# Reading a minibinder's interface with a PadR family regulator

The starting design is a helical, 72-residue minibinder whose third and fourth helices lie against a PadR family transcriptional regulator from the Terrabacteria group.

Target sequence: MTTKILKLTPLTEATYYTLLALNEPLHGYGIIKKVEEMTSGRLILAAGTLYGVLTSLQKYQLIELDHEEEDNKKKKVYRITPLGRDLLDYELRRLEEMVANGKRGVSK

Starting design: MSRRERRVEIARELIERLREVDPDDAQAAAKEFLDEQFPDDDEMRDAFLAFVQFYWDFEDPDEAFAYFARFL

Predicted structure:
């Protein structure tokens, strides 16, 4: 994973959960529903936010177009790439460190 | 009429128009309508146009409206 990709961390929650949702192929509304489900209703992605996140993730090849639906080419289906999974693993390790340190500080 | 009630009415009208438009023409048709409705509010116009990008992902117009109304 290149230095340019690592500079995208820390990820926003919108970027993190969008990338995570795309472990399965999903279109835009599918991503919105999955993120809302994963966060128990806390995070509901606005369309503008999702559009920006998808554009950025595609730019860095962290996701890719899986297919376009045959009956509507506007309905694009995306999926995570191996590079996107590497970034998720890196970010997860960073978050685990923060949680471990936070538990020591809060328990005092 | 409150600003939210006006935005909700505009959203309903937009969705009605999108039902009759070829998906390939959707962004242009929406922009024309929204330029009239929000001549001085670029943020709101952009929010509506972003919603149009995902309109065809929804199973029906009621679901699309229910989603978008949460941000109005």
């Amino acid at each position: 994973m290149t230095t340019k990709i690592l500079k995208l961390t820390p990820l926003t929650e919108a970027t993190y959960y969008t990338l995570l949702a795309l472990n399965e192929p999903l279109h835009g509304y599918g991503i919105i529903k999955k993120v809302e489900e994963m966060t128990s209703g806390r995070l509901i992605l606005a369309a503008g936010t999702l559009y920006g996140v998808l554009t950025s993730l595609q730019k860095y090849q962290l996701i890719e177009l899986d297919h376009e639906e045959e009956d509507n080419k506007k309905k694009k289906v995306y999926r995570i790439t191996p590079l996107g999974r590497d970034l998720l693993d890196y970010e997860l390790r960073r978050l685990e460190e923060m949680v471990a340190n936070g538990k020591r500080g809060v328990s005092k | 009429m409150s600003r939210r009630e006006r935005r909700v009415e505009i959203a309903r009208e937009l969705i009605e128009r999108l039902r009759e438009v070829d998906p390939d023409d959707a962004q242009a048709a929406a922009k024309e309508f929204l330029d009239e409705q929000f001549p001085d509010d670029d943020e709101m116009r952009d929010a509506f146009l972003a919603f149009v990008q995902f309109y065809w992902d929804f199973e029906d117009p009621d679901e699309a409206f229910a989603y978008f109304a949460r941000f109005l």

The binder's third helix meets the target around Gly28 and Tyr51, and its fourth runs from target Tyr29 to the loop at Ile44–Ala46. All structures and binding outcomes here are computed, not measured. Each mutant is built from, and compared with, the working design, meaning the best so far. Target residues are labelled as such; all others are the binder's.

## The third and fourth helices

What happens with asparagine in place of Gln53, arginine in place of Phe54 and glutamate in place of Arg70? Gln53 touches target Tyr51, and Phe54 nestles among target Gly28, Ala47, Leu50, Tyr51 and Leu54. Arg70 forms a salt bridge with target Glu36 and touches target Ile44.

Result: Predicted affinity decreases sharply, and no reliable complex emerges. A charge in a hydrophobic pocket and an acid facing another acid are both plausible causes.

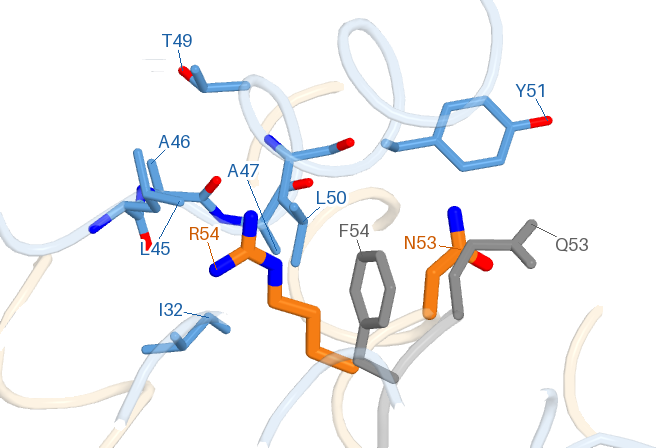
Arg54 and Asn53 laid onto the earlier pose near target Ala47, Leu50 and Tyr51, with old side chains gray, new ones orange and target residues blue. Dashes in these pictures mark polar contacts in a single prediction; a bond that most other predictions lack is treated as absent in the text.

How does the binder fare with isoleucine in place of Asp57, aspartate in place of Phe58 and asparagine in place of Phe71? Asp57 touches target His27 and Tyr29 and hydrogen-bonds to the backbone of target Gly28 and Tyr29. Phe58 leans on target Tyr29, and Phe71 covers target Ile44, Leu45 and Ala46.

Result: The mutant is predicted to bind far worse, and its placement is uncertain. Isoleucine's side chain cannot accept hydrogen bonds, and nonpolar rings give way to polar groups, so any of the three could contribute.

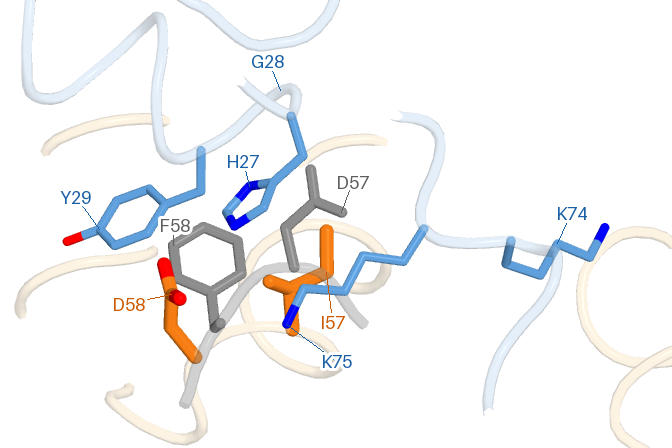
Ile57 and Asp58 laid onto the earlier pose beside target His27, Gly28 and Tyr29.

What follows from lysine in place of Phe51, which grazes target Ala47, and asparagine in place of Phe71, over the target's Ile44 loop?

Result: Computed binding goes down. Lys51 still grazes target Ala47, but Asn71 loses hold of the loop. Tyr67's hydrogen bonds to the target backbone and Arg70's salt bridge vanish, while Trp56 gains target Lys74 and Tyr67 gains target Tyr29. Phe71 may brace its neighbors, though Lys51 could share the blame.

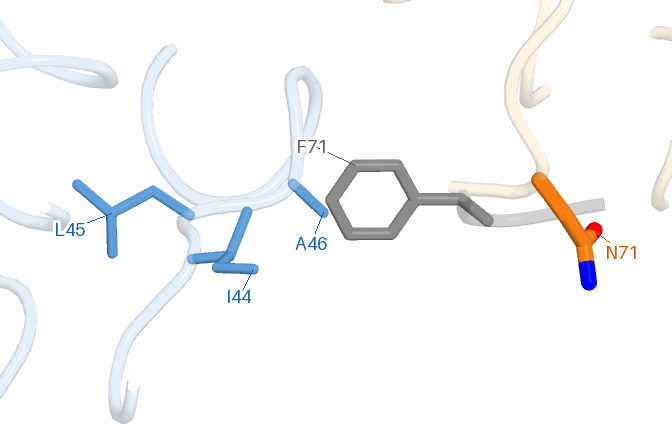
Asparagine in place of Phe71, beside target Ile44, Leu45 and Ala46.

Suppose asparagine in place of Phe71 comes instead with phenylalanine in place of Tyr67? Tyr67 touches target Ile32 and hydrogen-bonds to the backbone of target Leu45 and Ala47.

Result: This is a predicted loss. Phe67, lacking a hydroxyl, makes only nonpolar contact with target Tyr29 and Ala47, and Asn71 again sits free. Arg70 loses its partners and Glu63 stops resting on target Tyr29, while Pro23 and Trp56 reach target Lys73 and Lys74, respectively. The fourth helix probably loses its grip.

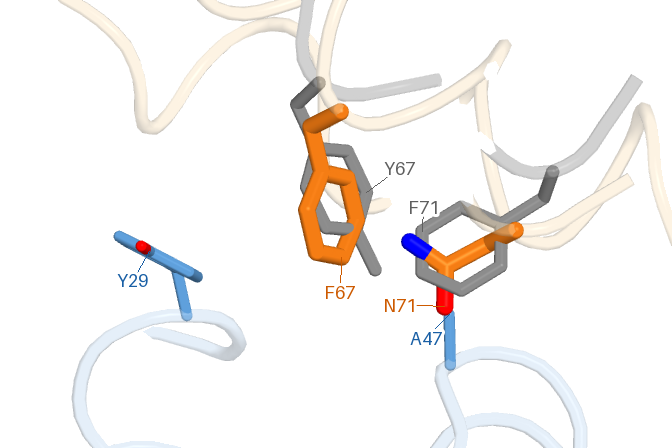
Phe67 and Asn71 with target Tyr29 and Ala47, the old binder laid onto the new pose.

## The rim and outer surface

What comes of leucine in place of Pro23 and glutamine in place of Phe51? Pro23 only brushes target Asn72 and Lys74, and Phe51 is as lightly engaged with target Ala47.

Result: The mutant is predicted to bind much more weakly and finds no dependable position. Such faint contacts do not explain this; the binder's own fold may be disturbed.

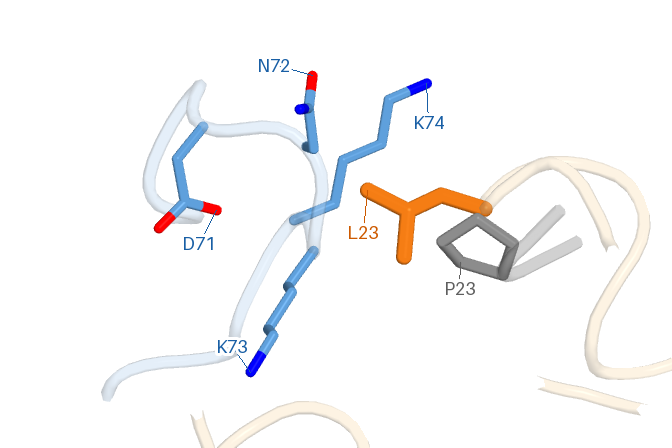
Leucine in place of Pro23, near target Asn72, Lys73 and Lys74.

What about glutamine in place of Arg19 and glycine in place of Glu43, on the first and third helices? Neither original residue keeps contact with the target.

Result: Predicted affinity increases, and this becomes the working design. Both new residues also stay clear of the target, so their contacts offer no explanation.

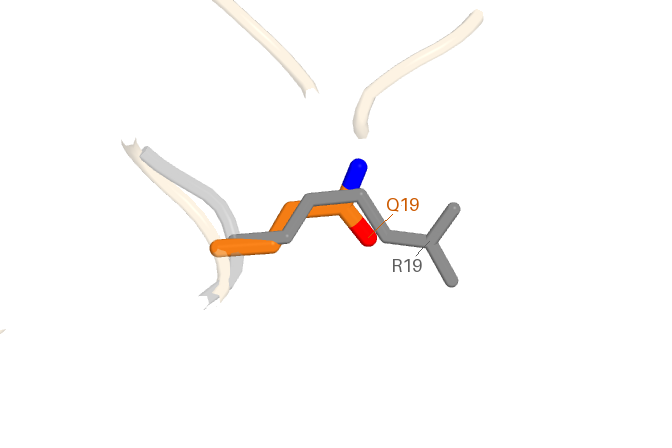
Glutamine in place of Arg19, with no target residue near enough to draw.

## Around target Tyr29

What is the effect of glutamine in place of Asp24, valine in place of Phe58 and aspartate in place of Glu63? In the working design, Asp24 forms a salt bridge with target Lys73, while Phe58 and Glu63 lie against target Tyr29.

Result: Computed binding goes down steeply, leaving no trustworthy pose. The shorter side chains may fall short of the tyrosine, and glutamine cannot keep the salt bridge.

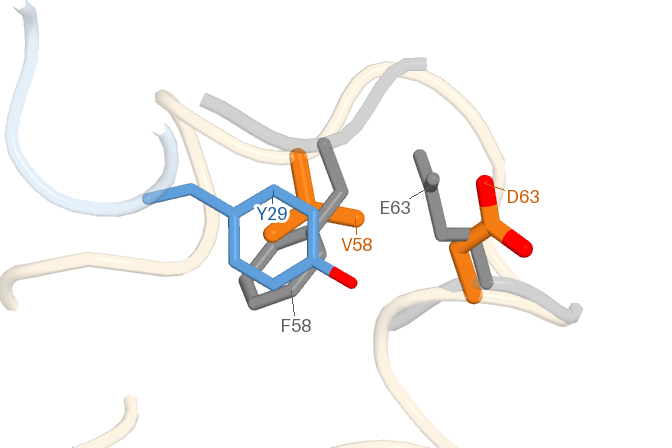
Val58 and Asp63 in place of Phe58 and Glu63, beside target Tyr29.

How does the mutant with histidine in place of Gln53 and methionine in place of Phe58 compare? The original residues rest on target Tyr51 and Tyr29, respectively.

Result: It is predicted to bind more tightly and becomes the working design. Both contacts persist, although Trp56 leaves target Asn72. Histidine's ring and methionine's long, flexible chain may each suit a tyrosine face, but neither can be credited alone.

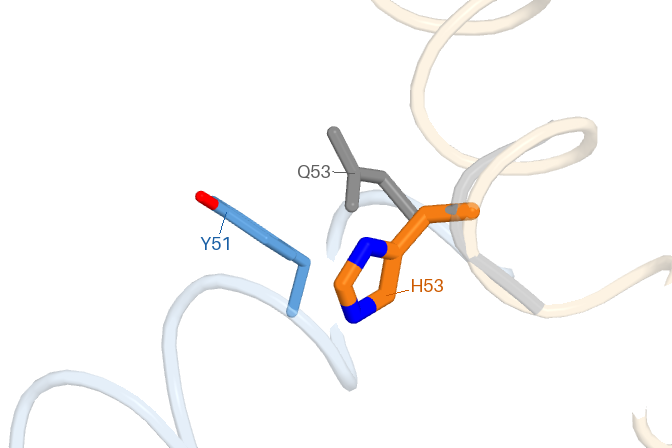
Histidine in place of Gln53, beside target Tyr51.

What do asparagine in place of Asp24, glycine in place of Ala50 and tryptophan in place of Tyr67 do together? Asp24 now has no lasting partner, and Ala50 touches target Ala47. Tyr67 contacts target Tyr29 and Ile32 and retains its backbone hydrogen bonds.

Result: The predicted loss is large, and the docking becomes unreliable. Tryptophan is bulkier and lacks the hydroxyl, while glycine may loosen the third helix.

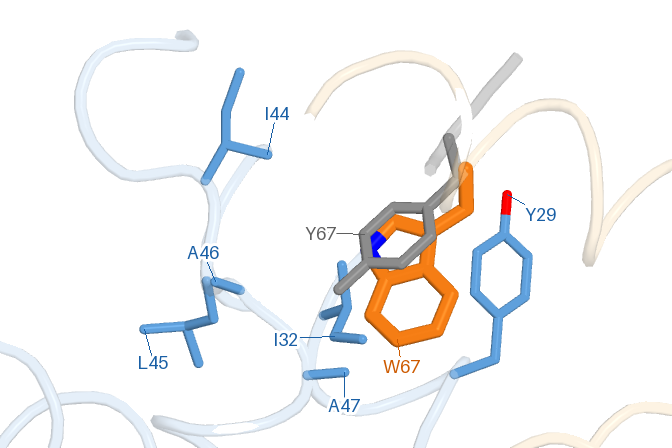
Tryptophan in place of Tyr67, among target Tyr29, Ile32, Leu45 and Ala47.

And asparagine in place of Met58, with alanine in place of Tyr67? Both original residues touch target Tyr29, and Tyr67 also bonds to the target backbone.

Result: Predicted affinity decreases greatly, with no credible arrangement of the chains. Together the mutations probably uncover the target's tyrosine and leave those backbone groups without partners.

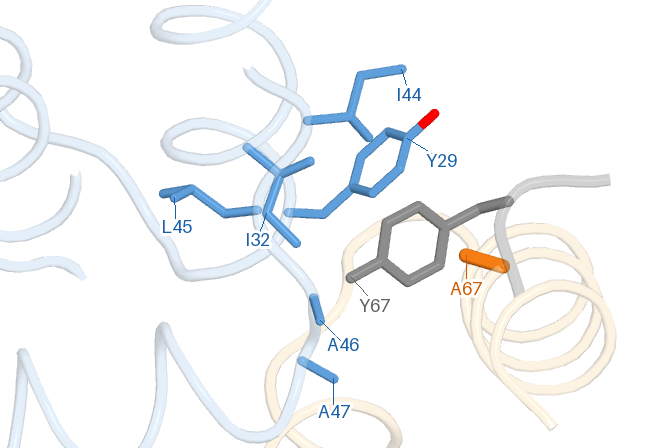
Alanine in place of Tyr67, among target Tyr29, Ile32, Leu45 and Ala47.

## The target's His27 region and its surroundings

What happens with isoleucine in place of Val21, glutamate in place of Asp57 and glutamate in place of Asp62? Only Asp57 engages the target, touching His27 and Tyr29 there and bonding to the Gly28–Tyr29 backbone.

Result: The mutant is predicted to bind better, and all three mutations enter the working design. Glu57 keeps the backbone bonds, adds a hydrogen bond to target His27 and trades side-chain contact with target Tyr29 for target Lys75. Its longer reach is the likeliest reason, though Ile21 and Glu62, both off the interface, may help indirectly.

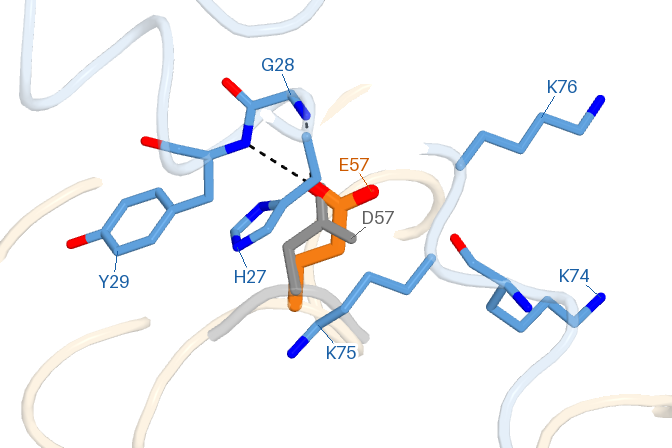
Glutamate in place of Asp57, near target His27, Gly28, Tyr29 and Lys75.

How does the binder respond to phenylalanine in place of Glu57 and tyrosine in place of Arg70? Glu57 holds the hydrogen bonds just described, and Arg70 pairs with target Glu36.

Result: It is predicted to bind far more weakly, and its orientation is in doubt. These rings probably cannot replace the polar interactions of the charged groups.

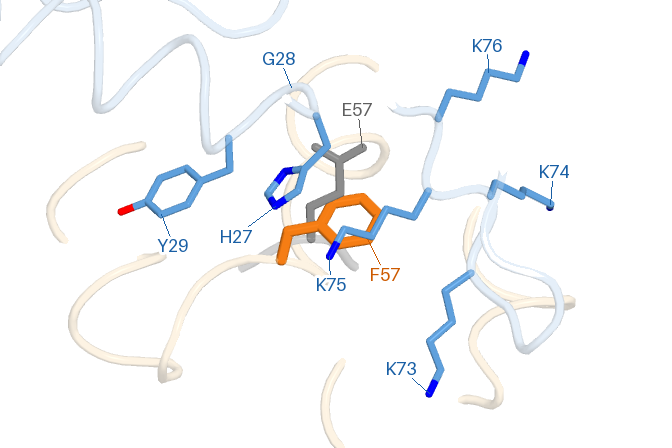
Phenylalanine in place of Glu57, near target His27, Gly28 and Tyr29.

What about lysine in place of Arg17, which lies away from the target, and tyrosine in place of Trp56, which touches target Lys74?

Result: Computed binding is essentially unchanged, so the working design stays. Lys17 remains off the interface. Tyr56 keeps target Lys74 and hydrogen-bonds through its backbone to target Asn72, suggesting that either ring serves here.

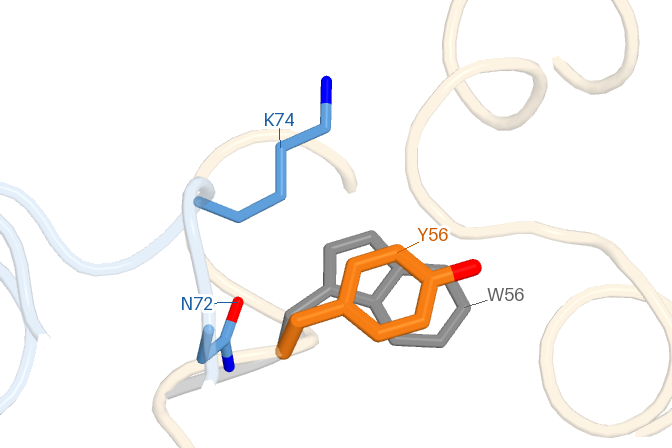
Tyrosine in place of Trp56, beside target Asn72 and Lys74.

## The central patch and its flanks

What follows from arginine in place of Phe54, in the pocket by target Leu50, and leucine in place of Phe71, on the target's Ile44 loop?

Result: Computed binding goes far down, and the model cannot place the binder with confidence. Arginine in that nonpolar pocket is again a suspect, but leucine may also cover the loop poorly.

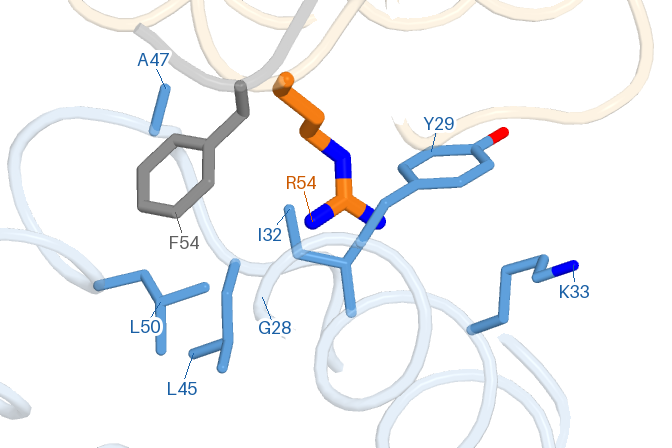
Arg54 laid onto the earlier pose near target Gly28, Ile32, Ala47 and Leu50.

What results from lysine in place of Arg17 and serine in place of Ala69, neither of which holds on to the target?

Result: Predicted affinity stays about level, and the working design is kept. The new residues make no lasting contact either, consistent with mild changes outside the interface.

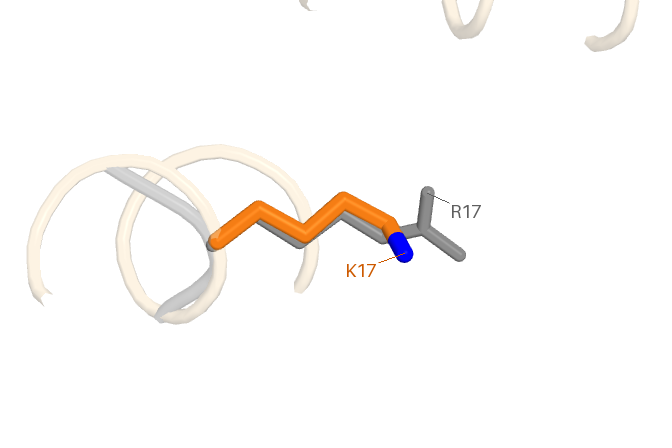
Lysine in place of Arg17, with no target residue within drawing range.

What is the effect of valine in place of Ala50 and glutamine in place of Glu57? Ala50 sits against target Ala47, and Glu57 bonds to target His27 and the adjoining backbone.

Result: The mutant is predicted to bind much worse, with no convincing complex. Valine may crowd a close fit, and neutral glutamine may accept hydrogen bonds less well than a carboxylate.

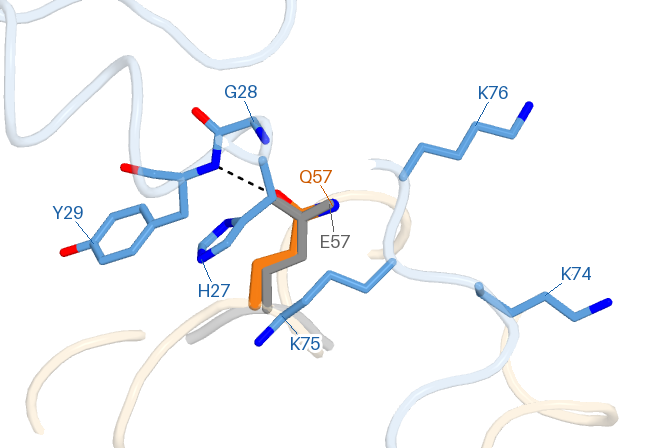
Glutamine in place of Glu57, near target His27, Gly28, Tyr29 and Lys75.

## The interface as a whole

The best design overall carries Gln19, Ile21, Gly43, His53, Glu57, Met58 and Glu62. It is predicted to bind far better than the starting design, through a confidently modelled interface.

Final design: MSRRERRVEIARELIERLQEIDPDDAQAAAKEFLDEQFPDDDGMRDAFLAFVHFYWEMEDPEEAFAYFARFL

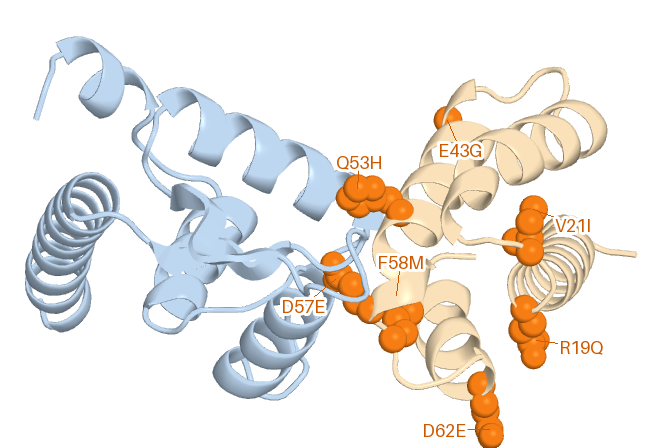
The final complex, with the target pale blue, the binder pale orange and side chains that differ from the start as orange spheres.

Because mutations came in groups, each position's preference is an inference. The predictions favor a nonpolar core, with Phe54 in the pocket by target Leu50, Phe71 over the target's Ile44 loop and small Ala50 against target Ala47. Around it they favor an acid at 57, preferably glutamate, for target His27 and the nearby backbone, Tyr67 for the backbone of target Leu45 and Ala47, and Arg70 opposite target Glu36. His53 suits target Tyr51, Met58 and Glu63 suit target Tyr29, and tryptophan or tyrosine at 56 suits target Lys74.

The predictions argue against a charge at 54, a neutral residue at 57, short side chains at 58, polar ones at 51, and replacing Ala50, Tyr67, Arg70 or Phe71.